# Mutating a minibinder against a PqqD family protein

The target is a PqqD family protein, or possibly one domain of it, from an unclassified Candidatus Omnitrophota organism.

Target sequence: MINPKQRLRVKPSIIYTELDNKEAVLLNFETKYFYRLNEAGVRIWQLLDGKKTIGEITDAIVDEYDVDKDKAFASVNRQIKKLIKEKMVEITA

Starting binder, 88 residues: QDKLEVDLEPEKPEDEEAQEHFEKFFEKLKEAIKEMKKEFGLEGIDDEDEVFLKVRSAAGDSDAASAFMEYIQELVKELAEYLRERRQ

In silico complex, binder last:
Amino acid sequence: MINPKQRLRVKPSIIYTELDNKEAVLLNFETKYFYRLNEAGVRIWQLLDGKKTIGEITDAIVDEYDVDKDKAFASVNRQIKKLIKEKMVEITA
Amino acid sequence: QDKLEVDLEPEKPEDEEAQEHFEKFFEKLKEAIKEMKKEFGLEGIDDEDEVFLKVRSAAGDSDAASAFMEYIQELVKELAEYLRERRQ
Repeated sequence: MINPKQRLRVKPSIIYTELDNKEAVLLNFETKYFYRLNEAGVRIWQLLDGKKTIGEITDAIVDEYDVDKDKAFASVNRQIKKLIKEKMVEITA
Repeated sequence: QDKLEVDLEPEKPEDEEAQEHFEKFFEKLKEAIKEMKKEFGLEGIDDEDEVFLKVRSAAGDSDAASAFMEYIQELVKELAEYLRERRQ
């Protein structure tokens, strides 16, 4: 379980490229693996600025998508766990 | 409510044609890194990841570094569009 008070940033080895259909791809230059992000994943990725906590990212998603906070946290938490596992983000504080 | 489904999926070569596109992408990336080594005098650095990070940090201050980053973005986009077209 990810601590909602943690702050996260994208590792500098990640190349982020937006596609025409509101999706994006991530190239992890360190591991050489490609990943695609759907629209929701793109928005969460954009909020990983090294300054916001996981809780603050969740609140932003609640505001933008007008959804339950528990559902927003579950989605944010799920993506962050995958990103840490794939060595694309790191804890900054 | 389901609009929050997050999808983070690895892109893998599923057949020989796709494998060739991945291989060409990485070949072009390696060639671009080699050119940046010459441009920035980094031939003494064997670690291509270190070269990439040094050149990326110079983007915005160097036309060559900025052009390199734009080229890599174009390569990534081309491969991604190819893979998307294959799924349709």

The site spans the target's strands, including the exposed run from K32 to L37, and the neighboring loops and helices. The binder lays an extended segment alongside that run and rests three helices nearby.

All structures, and all gains, losses and ties in binding, are computational estimates rather than measurements. Each variant mutates the baseline, the best binder so far.

## L4D and P10L

How would binding shift if the binder took on L4D and P10L?

Prediction: It would probably not shift.

Binder L4, in a loop, lies against target Y65 and V67, whereas aspartate finds no stable partner. On the binder's strand, L10 keeps proline's contact with target Y35 and adds Y33. A loss and a gain may cancel, but neither is isolated. The baseline stays.

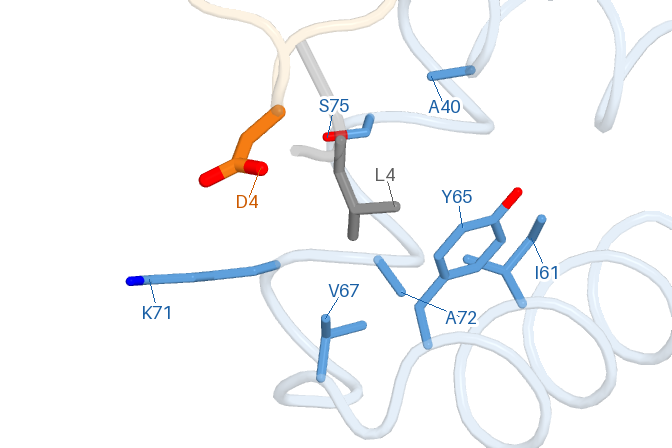
L4D near target Y65, V67 and S75, with the old side chain gray, the new one orange and target residues blue. Dashes in these pictures mark polar contacts in a single prediction; some don't hold up in repeat predictions, and the text doesn't count them.

## L53W

What does L53W do to the binder's affinity?

Prediction: It lowers it.

Leucine and tryptophan both touch target P12 from the binder's second helix. The larger ring gains no partner and may fit poorly, though the contacts reveal no clear cause. L53 stays.

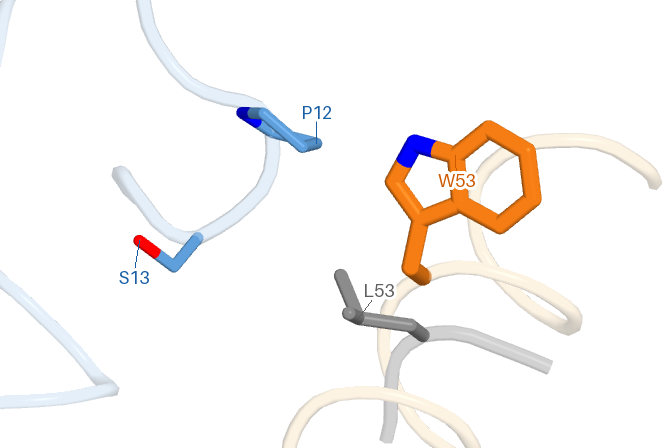
L53W beside target P12 and S13.

## P10R

Does P10R make the binder less effective?

Prediction: No, more effective.

Proline touches only target Y35, while arginine also reaches Y33, and binder V6 gains contact with target I44. Arginine's long, positively charged side chain suits aromatic rings, and replacing proline may ease the strand's geometry. This variant becomes the baseline.

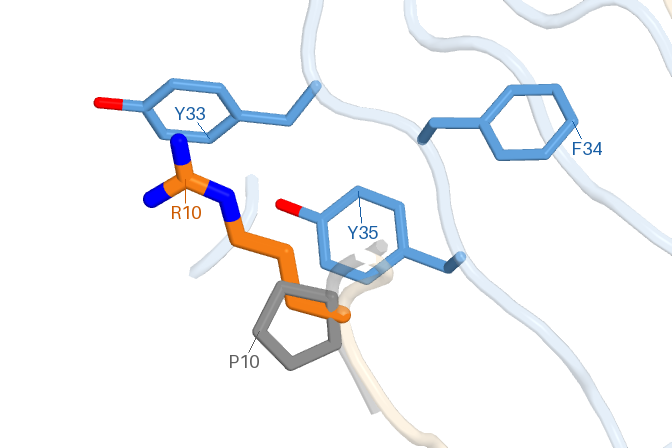
P10R beside target Y33, F34 and Y35.

## Q73K

How would binding respond to Q73K?

Prediction: It would probably hold steady.

From the binder's third helix, Q73 hydrogen-bonds to the backbone of target Y16. Lysine only grazes I15, Y16 and T17, so that bond appears dispensable. The baseline keeps Q73.

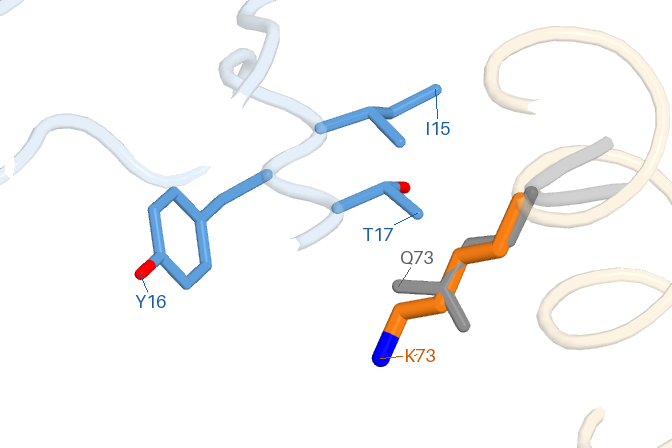
Q73K near target I15, Y16 and T17.

## F26Y and F52P

What do F26Y and F52P do to affinity?

Prediction: Nothing meaningful.

In the binder's first helix, Y26 replaces packing against target K32 with a hydrogen bond to its backbone. In the second, P52 keeps target F29 but gives up phenylalanine's contacts with S13 and I15. Binder D49 also loses its salt bridge to target K32. Neither mutation is kept.

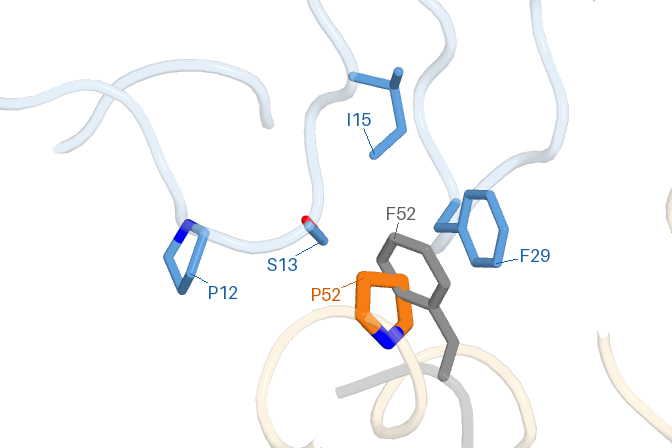
F52P near target S13, I15 and F29.

## K3E and R10S

Do K3E and R10S make the binder less effective?

Prediction: No, about equally effective.

Binder loop position 3 has no lasting target contact with either charge. S10 retains target Y35 but loses Y33, so reaching Y33 is unlikely to be the whole explanation for arginine's earlier gain. The baseline stands.

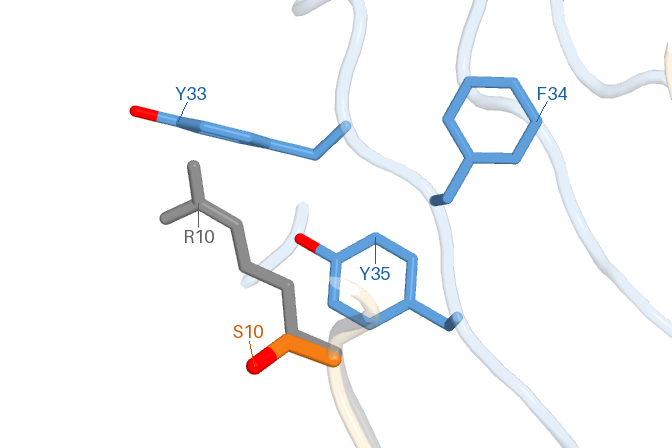
R10S beside target Y33, F34 and Y35.

## K3R

How would binding shift with K3R?

Prediction: It would probably stay the same.

Neither lysine nor arginine settles against the target, so exchanging these positive side chains leaves the interface much as it is. K3 remains.

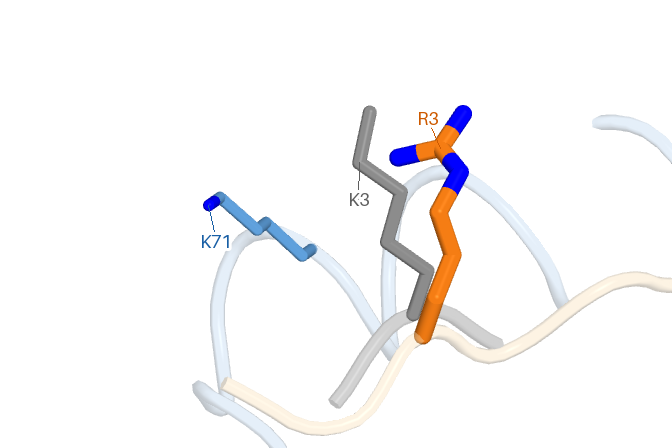
K3R with target K71.

## E9M and E11P

What do E9M and E11P do to affinity?

Prediction: They lower it.

In the baseline, binder E9 and E11 form backbone hydrogen bonds with target R36 and F34 respectively, and E11 also makes a salt bridge to R36. P11 makes no lasting contact. The pose moves, M9 takes over the F34 bond, and binder L4 leaves target I61, Y65 and A72.

Proline lacks a backbone NH, so it plausibly knocks the strand pairing out of register, though the two mutations are not separated. Both are dropped.

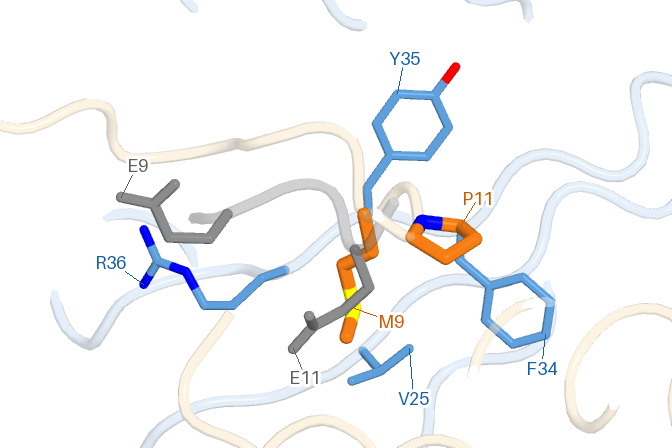
E9M and E11P near target V25, F34, Y35 and R36, with the old binder overlaid on the new pose.

## F52N

Does F52N make the binder less effective?

Prediction: No, about equally effective.

Like proline, asparagine keeps target F29 and releases S13 and I15. Binder D49 now hydrogen-bonds to target S13, while binder E48 takes over the salt bridge to target K32. These rearrangements may compensate for the missing ring. F52 stays.

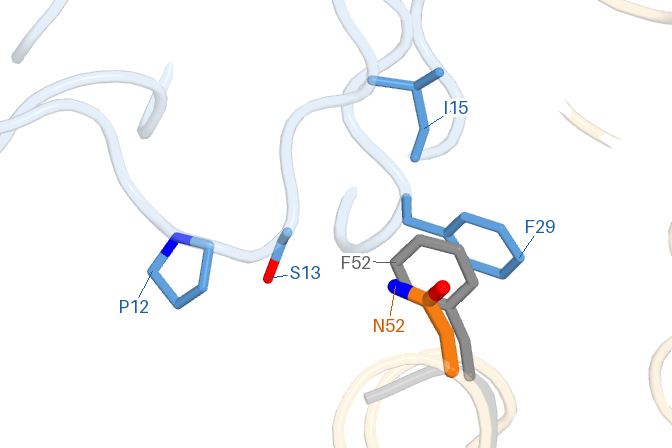
F52N near target S13, I15 and F29.

## Q1E and L8I

How would binding shift with Q1E and L8I?

Prediction: It would probably not move.

Binder position 1 stays free of the target. On the strand, I8 keeps leucine's contacts with target Y35, L37 and L83, exchanging M88 for K82. This largely hydrophobic patch seems to accept either isomer. The baseline is unchanged.

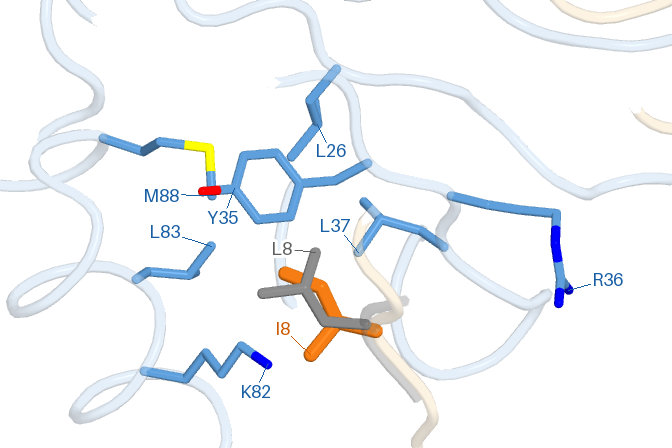
L8I among target Y35, L37, K82, L83 and M88.

## R10E and F22M

What do R10E and F22M do to affinity?

Prediction: They reduce it.

Binder E10 still touches target Y33 and Y35, and M22, in the first helix, only brushes target F34, as phenylalanine does. Binder R87 loses contact with target R36. A negative charge may suit the tyrosines poorly, or the helix may miss its aromatic ring, but the contacts cannot distinguish these. Neither mutation is kept.

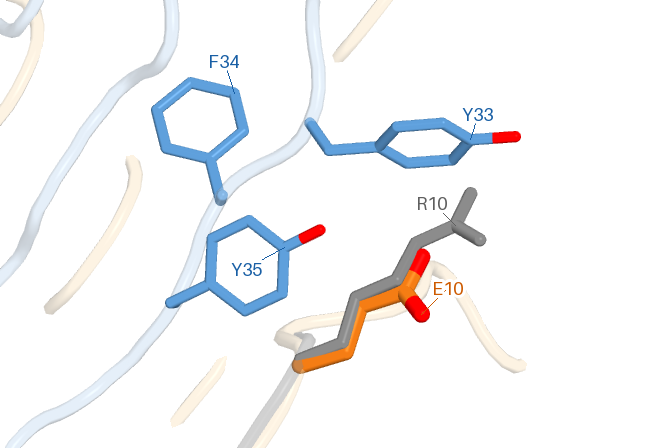
R10E beside target Y33, F34 and Y35.

## E9K and L29F

Do E9K and L29F make the binder less effective?

Prediction: No, it performs about equally.

Binder K9 preserves the backbone bond and packing with target R36, suggesting that backbone matters more than charge here. In the first helix, the binder's new F29 meets the target's F29 as leucine does, while binder I33 loses that contact. The baseline stays.

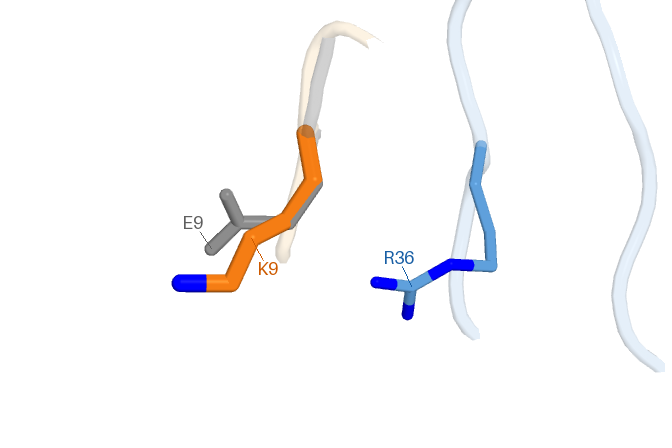
E9K beside target R36.

## D7E

How would binding shift if the binder took on D7E?

Prediction: It would probably strengthen.

Binder D7, just before the strand, packs against target N38 and hydrogen-bonds to it through the backbone. Glutamate preserves these contacts and adds a salt bridge to target R36. Its extra methylene likely brings the same charge within reach. This variant becomes the baseline.

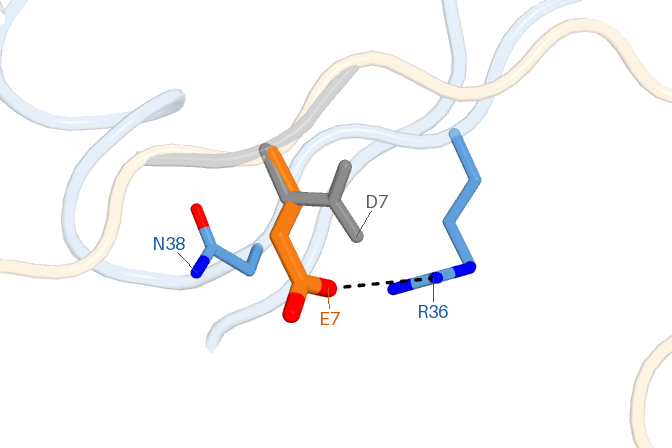
D7E beside target R36 and N38.

## E11L and D49N

What do E11L and D49N do to affinity?

Prediction: They raise it.

Binder L11 gives up the salt bridge to target R36, but keeps the F34 backbone bond and extends its packing to V25. Binder F22, F25 and F26 also close on target F34, suggesting a better hydrophobic cluster.

In the second helix, N49 trades aspartate's salt bridge with target K32 for a hydrogen bond to S13 and contact with E30, where a neutral amide avoids charge repulsion. Either mutation could drive the gain, and both enter the baseline.

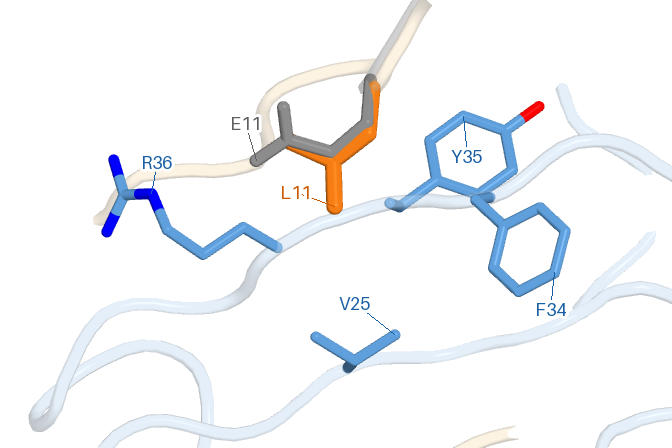
E11L beside target V25, F34, Y35 and R36.

## V6E

Does V6E make the binder less effective?

Prediction: Yes, less effective.

Binder V6 sits in a loop against target I44 and Q79. Glutamate keeps both and adds A40, but binder E7 loses a hydrogen bond to target N38. Placing an unpaired charge against nonpolar side chains probably costs more than the added contact returns. V6 stays.

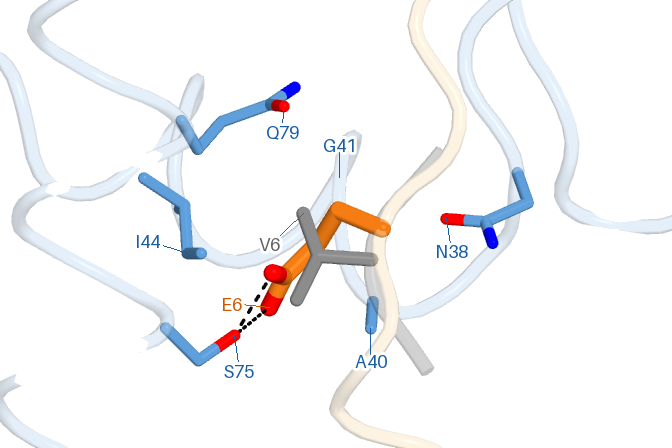
V6E near target N38, A40, I44 and Q79.

## F22H

How would binding respond to F22H?

Prediction: It would likely weaken sharply.

Histidine still touches target F34, as phenylalanine does. However, three other links disappear: binder L11 to target V25, binder E48 to target K32, and binder N49 to target S13. The more polar ring may unsettle the hydrophobic cluster and its surroundings. F22 stays.

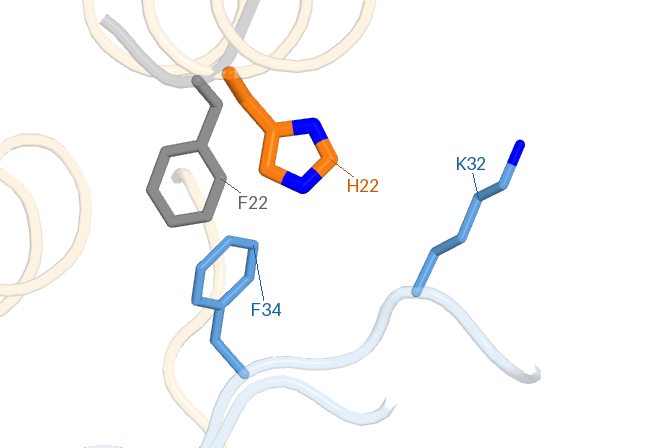
F22H near target K32 and F34.

## V76L

What does V76L do to affinity?

Prediction: Nothing appreciable.

From the third helix, binder V76 contacts target L27 and F34. Leucine also reaches I15, T17 and V25, while binder Q73 loses its hydrogen bond to target T17. Broader contact brings no net benefit here, and the baseline stands.

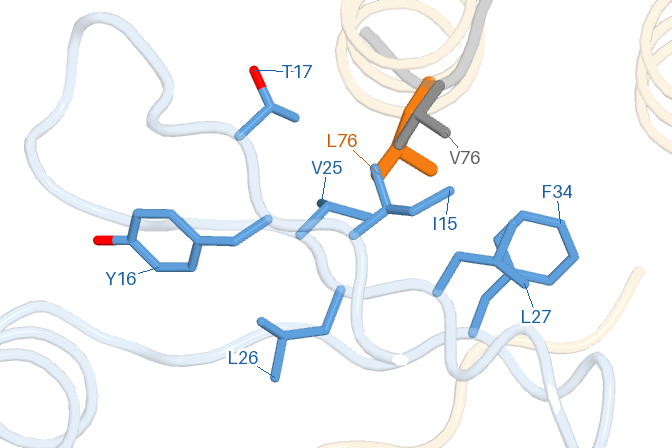
V76L among target I15, T17, V25, L27 and F34.

## What the target wants

The best design carries D7E, P10R, E11L and D49N. It is predicted to bind far better than the starting binder, with a confidently modelled interface.

Final sequence: QDKLEVELERLKPEDEEAQEHFEKFFEKLKEAIKEMKKEFGLEGIDDENEVFLKVRSAAGDSDAASAFMEYIQELVKELAEYLRERRQ

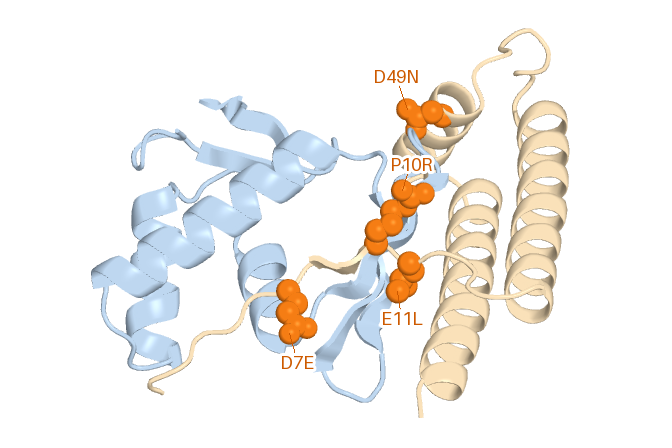
The final complex, with the target pale blue, the binder pale orange and side chains that differ from the start as orange spheres.

The predictions favor an extended binder segment whose positions 7, 9 and 11 hydrogen-bond through the backbone to target N38, R36 and F34. Along it, they favor glutamate at 7 to reach target R36, arginine at 10 against target Y33 and Y35, and nonpolar side chains at 6 and 8.

Around target F34, they favor a hydrophobic cluster of binder L11, F22, F25, F26 and V76. Binder N49 fits beside target S13 and E30, although its benefit is not separated from that of L11.

Binder positions 3, 52 and 73 appear tolerant of the substitutions tried. The predictions argue against glutamate at 6, tryptophan at 53 and especially histidine at 22. Proline at 11 and the pairing of R10E with F22M also look unfavorable, on evidence from double mutations only.